User: The target is a DUF29 domain-containing protein from an unclassified Picosynechococcus, and the binder is a 90-residue miniprotein. How does the starting design sit?

Target: MENFKSGWSSLPRQDFHQWLTQTSSQMNTDKLSKDDVKQLCRVLKSMAIDEELKIKSTLRLLLLQLLKWQHQPQNRCHRWIEIMSEYRYQLNDYFSASPTLKEFAESALFDCYQAACTTMSIEDHVPVEHFPAESFPKNVPFSMAEISDLNYFPK

Starting binder: GELRRRMLALRHEFNSLARKKEHEEKVFSAMMLVIDVLYRQTGSSKVKEELREEYEEHSKENEEIMKGYAEELREVAREMREVARKMREQ

In silico complex, binder last:
Amino acid sequence: MENFKSGWSSLPRQDFHQWLTQTSSQMNTDKLSKDDVKQLCRVLKSMAIDEELKIKSTLRLLLLQLLKWQHQPQNRCHRWIEIMSEYRYQLNDYFSASPTLKEFAESALFDCYQAACTTMSIEDHVPVEHFPAESFPKNVPFSMAEISDLNYFPK
Amino acid sequence: GELRRRMLALRHEFNSLARKKEHEEKVFSAMMLVIDVLYRQTGSSKVKEELREEYEEHSKENEEIMKGYAEELREVAREMREVARKMREQ
Repeated sequence: MENFKSGWSSLPRQDFHQWLTQTSSQMNTDKLSKDDVKQLCRVLKSMAIDEELKIKSTLRLLLLQLLKWQHQPQNRCHRWIEIMSEYRYQLNDYFSASPTLKEFAESALFDCYQAACTTMSIEDHVPVEHFPAESFPKNVPFSMAEISDLNYFPK
Repeated sequence: GELRRRMLALRHEFNSLARKKEHEEKVFSAMMLVIDVLYRQTGSSKVKEELREEYEEHSKENEEIMKGYAEELREVAREMREVARKMREQ
């Protein structure tokens, strides 16, 4: 079958998200019209979406912690450092398992940041518009490299 | 101090190994689902034999990978218990 290129069996350990996406797409376009194949494609796509949701969830929580660190310097403590470290280990493990998720994370960054700002506003009663516009090229003040860096703590 | 930092590092290592093990379980499950469907869909006994060989190879590889993670997790847990014992003795 043409949907199993050389290296198909090794790709899932190199990039699981890419393997799920490519396998689901290739089986769908190969005109394998049996209900079992269509259901398998839906399952594989659902698993790929679950990988994306783990990225979004971790990214939102990490962005919230970075905003708290930056906005509430009086509340900085060892617990916040430990929480940020665990989220960064999670994020980096997800990127290691699926390098293509880095591009997905970049594409989701604005929405995750906006969600974190909304959460910050609710907790502190600080309107979202009080975050400086000039601190970001389109509202996000942190690069993905800074977000994922175990040693990055904004001033 | 130093024991607390060591415990934190061990906790992060344990959590990372647990995530990697769970990920490999998902990888294995997804590959087996694909192979199972293809095995049931083909009418070719040659293709069925090839798919059976793939199934056996991946099952053996997964067993070795799972054994490796289980051993690493046991060793980290052993180290964590030792550090916890030393912290209690302070």

Model: Its first helix makes most of the contacts. Binder His12, Ser16 and Arg19 face an acidic stretch around target Glu86 and Asp93. Further along, binder Val27, Ala30, Met31 and Val34 cover a hydrophobic patch around target Phe16 and Trp19. The second helix reaches target Ser9 and Arg13. All structures and outcomes here are predictions, with no binding measurements behind them.

User: Each round starts from the best design so far. What does R11K+H23Y do?

Model: It ranks worse. Binder position 11 has no stable contact either way. Tyr23 keeps the histidine's packing on target Phe16 and Ala97 and adds backbone hydrogen bonds, while binder Lys26 gains a salt bridge to target Glu51. These gains leave the decline unexplained.

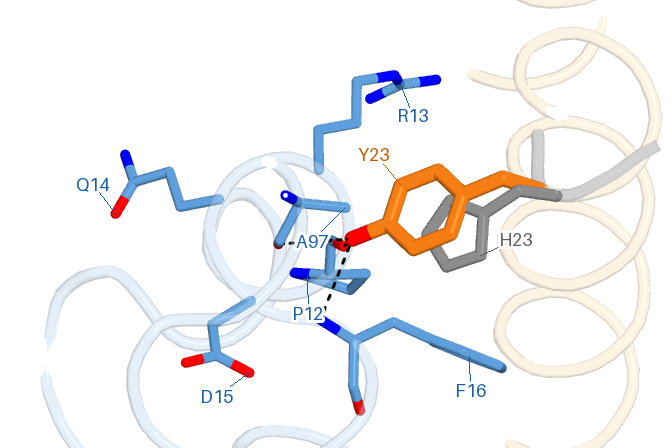
H23Y near target Pro12, Phe16 and Ala97, with the old side chain gray, the new one orange and target residues blue. These views use one predicted model apiece and draw its polar contacts as dashes; only those that persist from model to model count as bonds in the text.

User: And N15V+R19V?

Model: Predicted affinity falls sharply, and the model cannot place the binder reliably. Binder Asn15 only grazed target Glu86, but Arg19 formed salt bridges with Glu86 and Asp93. Valine cannot pair with these acids, a likely cause, though neither substitution is tested alone.

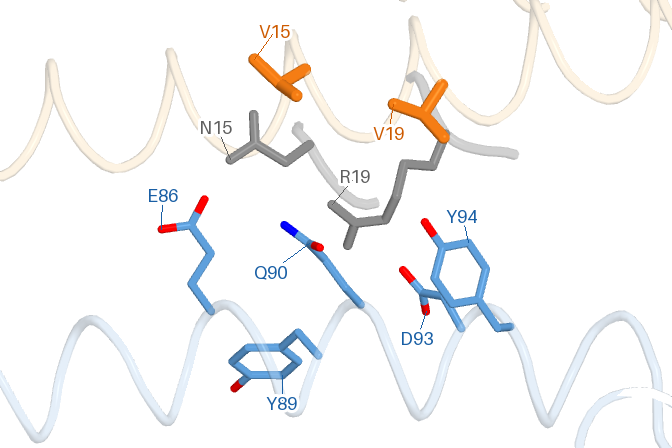
N15V and R19V near target Glu86, Gln90 and Asp93.

User: What about K26Y+M31Y?

Model: The pair is expected to hurt. Binder Tyr26 rests on target Met47 and removes a positive charge near target Lys54. However, Tyr31 loses the methionine's contacts with target Ser9, Pro12 and Trp19, perhaps because a rigid ring fits less well than a flexible chain.

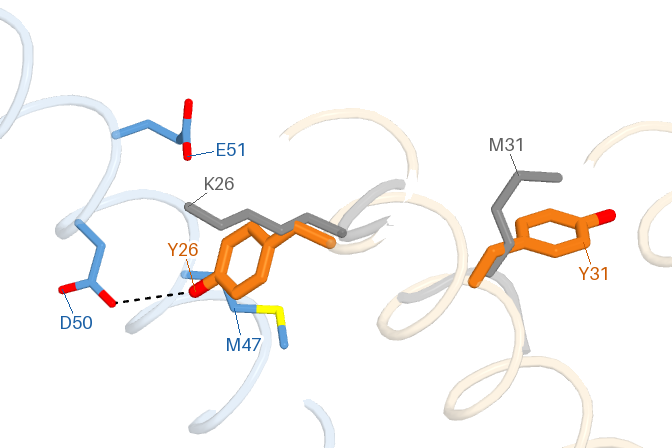
K26Y and M31Y with target Met47, Asp50 and Glu51, the old binder overlaid on the new pose.

User: How does E24Q+V27A fare?

Model: It ranks about the same and is not kept. Binder Gln24 gives up the salt bridge to target Arg13, and Ala27 retains target Phe16 but loses Pro12 and Arg13. Those contacts seem dispensable, although a new one between binder Met31 and target Trp8 may compensate.

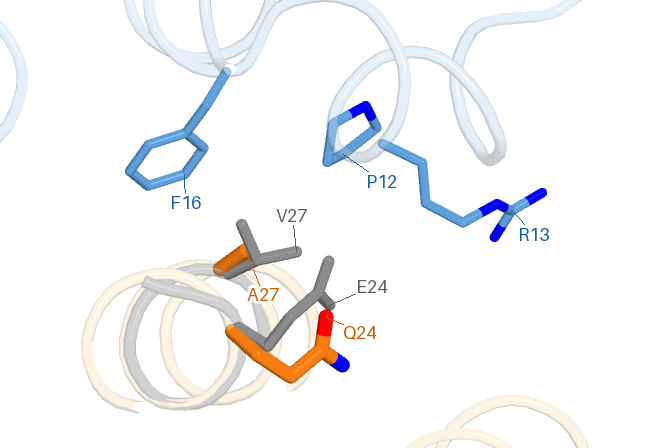
E24Q and V27A beside target Pro12, Arg13 and Phe16.

User: What happens with R11L+M31I?

Model: The design is less likely to bind, by the model. Binder position 11 stays off the interface, while Ile31 keeps target Pro12 and Trp19 but loses Ser9. Methionine's longer reach may matter, but both rounds changing position 31 include another substitution.

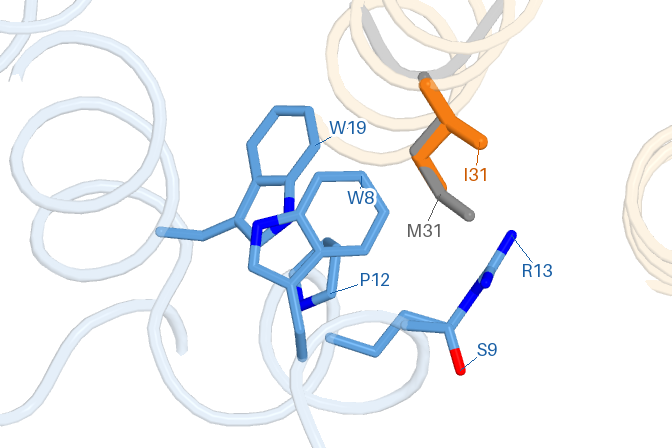
M31I among target Trp8, Ser9, Pro12 and Trp19.

User: And K20Q+L33I?

Model: That is computed to be unfavorable. Binder position 20 loses a faint contact with target Asp93. Leu33 brushed target Leu40 and Val43, whereas Ile33 packs against Leu40 alone. Such small shifts offer no clear explanation.

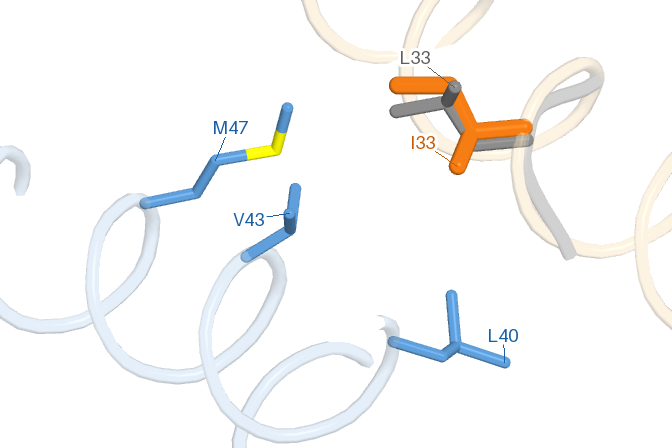
L33I near target Leu40, Val43 and Met47.

User: What does N15T+I65E do?

Model: It ranks far worse, with no trustworthy binding arrangement. Binder Asn15 was marginal at target Glu86, while Ile65 lay against target Arg13. Glutamate may disrupt that packing despite its complementary charge. Alternatively, position 15 may dislike beta-branched residues, which tend to weaken helices.

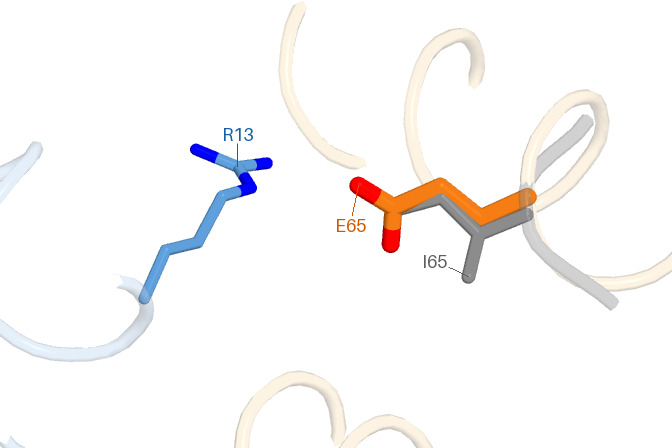
I65E beside target Arg13.

User: What about A30K alone?

Model: Predicted affinity drops steeply, and the binder's placement becomes uncertain. Binder Ala30 nestled against target Phe16, Trp19 and Met47. A long, charged lysine probably finds neither room nor enough water in that hydrophobic spot.

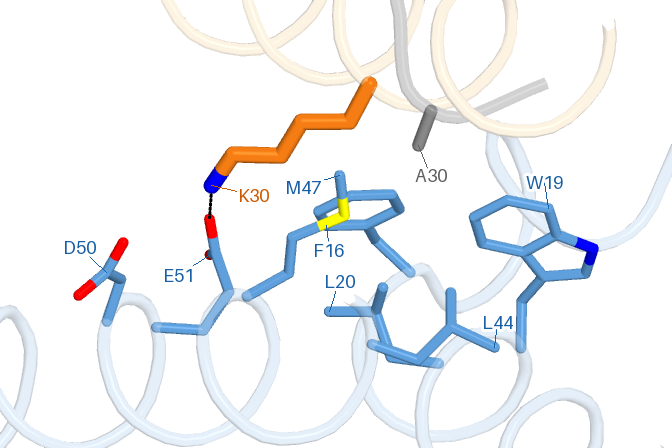
A30K among target Phe16, Trp19 and Met47.

User: And R4Y+E24S?

Model: This ranks better and becomes the best design so far. Binder Arg4 had no lasting contact, whereas Tyr4 hydrogen-bonds to target Glu82. Ser24 abandons the salt bridge to target Arg13, again suggesting it is optional. The new hydrogen bond may help, but the two effects cannot be separated.

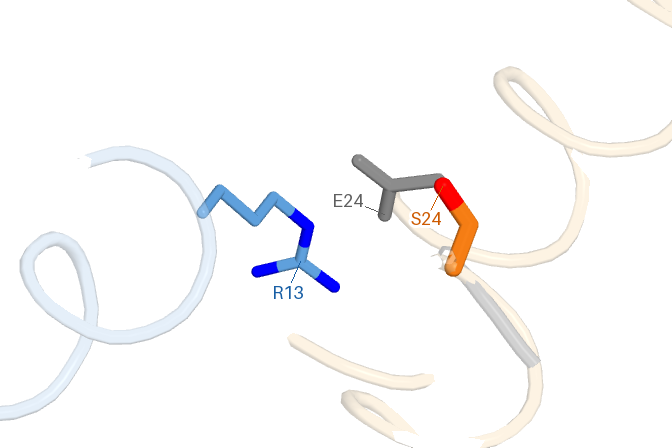
E24S near target Arg13.

User: From there, what does R19K+H23Y do?

Model: It is expected to hurt badly, and no dependable complex emerges. Binder Arg19 bridged target Glu86 and Asp93, and His23 lay on target Phe16 and Ala97. Tyr23 allowed a defined complex earlier, so suspicion falls on Lys19, which keeps the charge but lacks arginine's broad hydrogen-bonding group.

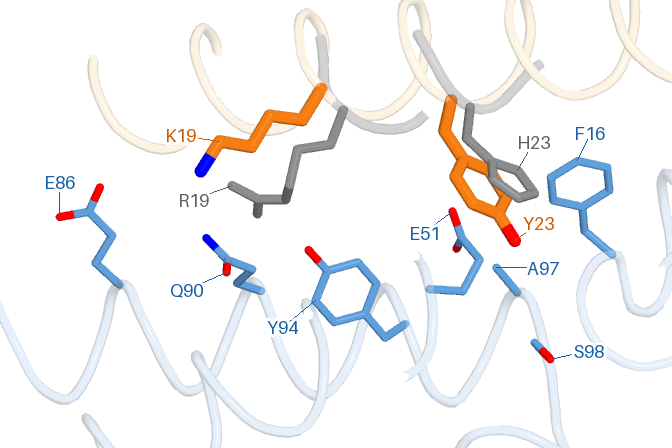
R19K and H23Y near target Phe16, Glu86, Gln90 and Ala97.

User: How about L38I+E61Q?

Model: Predicted affinity is essentially unchanged, so neither carries forward. Binder Ile38 keeps target Phe4 and trades Met27 for Met1. Gln61 loses the salt bridge to target Arg13 and only skims it. Both positions appear to have some latitude.

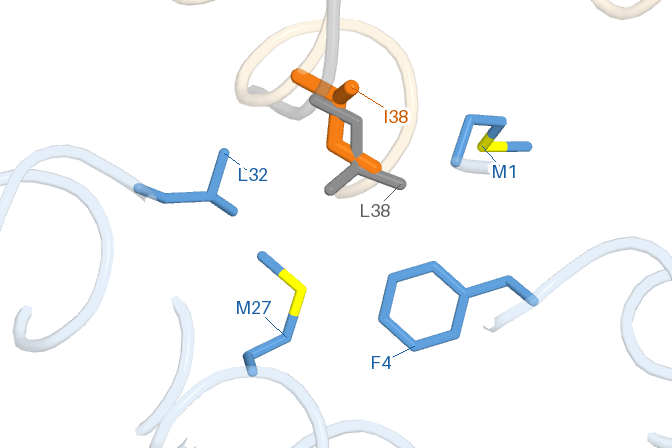
L38I beside target Met1, Phe4 and Met27.

User: And Q41N?

Model: It is computed to be favorable and is kept. Binder Gln41 leaned on target Lys34 and Val37, while Asn41 hydrogen-bonds to target Asp36. The shorter side chain plausibly positions its amide better for that acid.

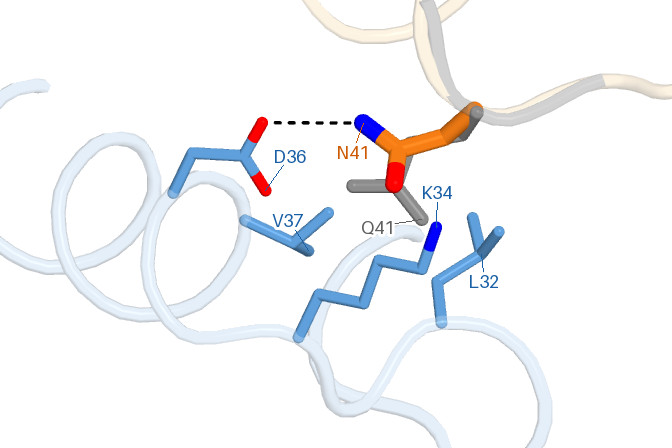
Q41N near target Lys34, Asp36 and Val37.

User: What does H12Y+H58K do?

Model: Predicted affinity rises, and both join the best design so far. Binder Tyr12 preserves packing on target Ser85, Glu86 and Tyr89, while its hydrogen bond moves from Glu86 to the Glu82 backbone. Binder His58 touched target Ser9, whereas Lys58 hydrogen-bonds to that residue's backbone and lies against Trp8. Binder Met31 and Glu54 also gain contact with target Trp8. Either substitution could account for the gain.

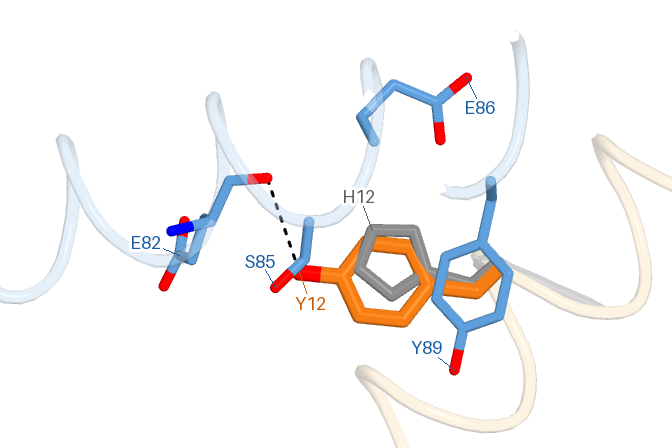
H12Y against target Glu82, Ser85, Glu86 and Tyr89.

User: What about V27I?

Model: It ranks level and is not adopted. Like valine, binder Ile27 touches target Pro12, Arg13 and Phe16. The extra carbon finds no new partner, and a few contacts elsewhere disappear.

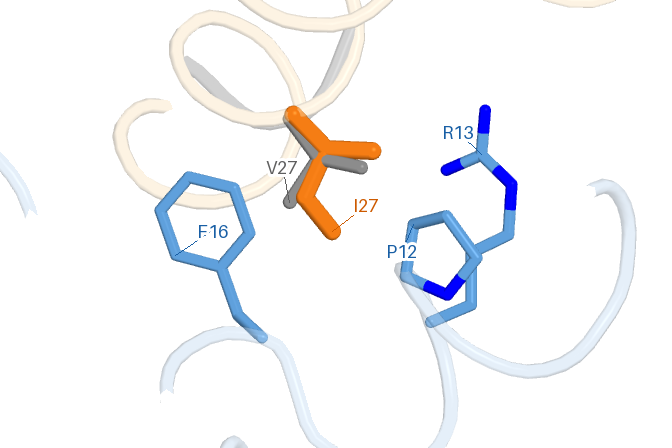
V27I against target Pro12, Arg13 and Phe16.

User: And S16V+I65M?

Model: The design is much less likely to bind, by the model. Binder Val16 touches target Tyr89 but cannot make the serine's hydrogen bond to Asp93. Met65 still packs on target Arg13, and binder Asn41 loses its bond to target Asp36. Replacing a polar partner of Asp93 with a nonpolar one is a plausible, though unisolated, cause.

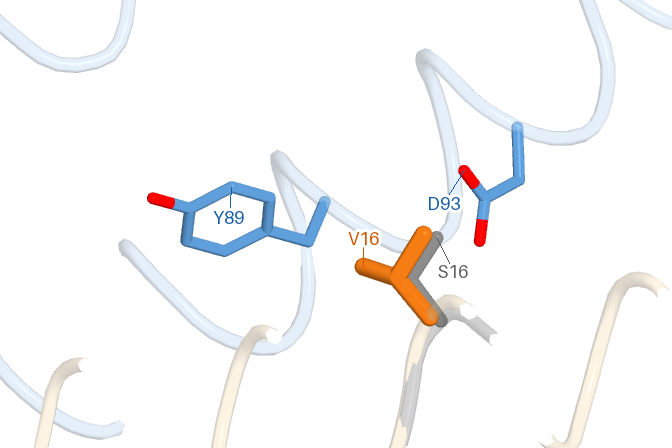
S16V beside target Tyr89 and Asp93.

User: How does V27I+E57R fare?

Model: It is expected to be neutral and is not kept. Binder Ile27 again has the same partners as valine, and position 57 makes no consistent contact with either charge. Several contacts with target Trp8 vanish without an evident penalty.

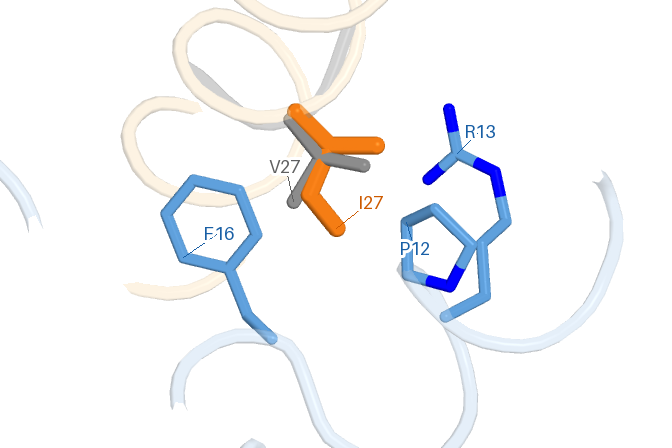
V27I with target Pro12, Arg13 and Phe16.

User: Which design is best overall?

Model: The one carrying R4Y+H12Y+E24S+Q41N+H58K. It ranks far better than the start, with a confidently predicted interface.

Final binder: GELYRRMLALRYEFNSLARKKEHSEKVFSAMMLVIDVLYRNTGSSKVKEELREEYEEKSKENEEIMKGYAEELREVAREMREVARKMREQ

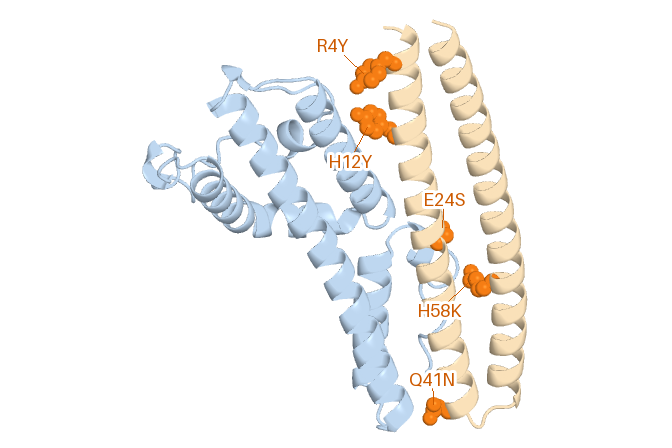
The final complex, with the target pale blue, the binder pale orange and changed side chains as orange spheres.

User: So what does this target want from a binder?

Model: At the acidic stretch, the predictions favor binder Arg19 spanning target Glu86 and Asp93, with a small hydrogen-bonding Ser16 alongside. Tyrosines at binder positions 4 and 12 reach target Glu82, though each arrived with another substitution.

At the hydrophobic patch, they favor a small Ala30 and flexible Met31, supported by Val34, which was never varied. Binder position 27 tolerates several small or medium nonpolar residues. At the edges, they favor Asn41 for target Asp36 and, less certainly, Lys58 for target Trp8 and Ser9. Salt bridges to target Arg13 look optional.

The clearest thing to avoid is a long, charged side chain at binder position 30. Replacing binder Asn15, Ser16, Arg19, Met31 or Ile65, or putting tyrosine at position 23, also looks risky, although that evidence comes from paired substitutions.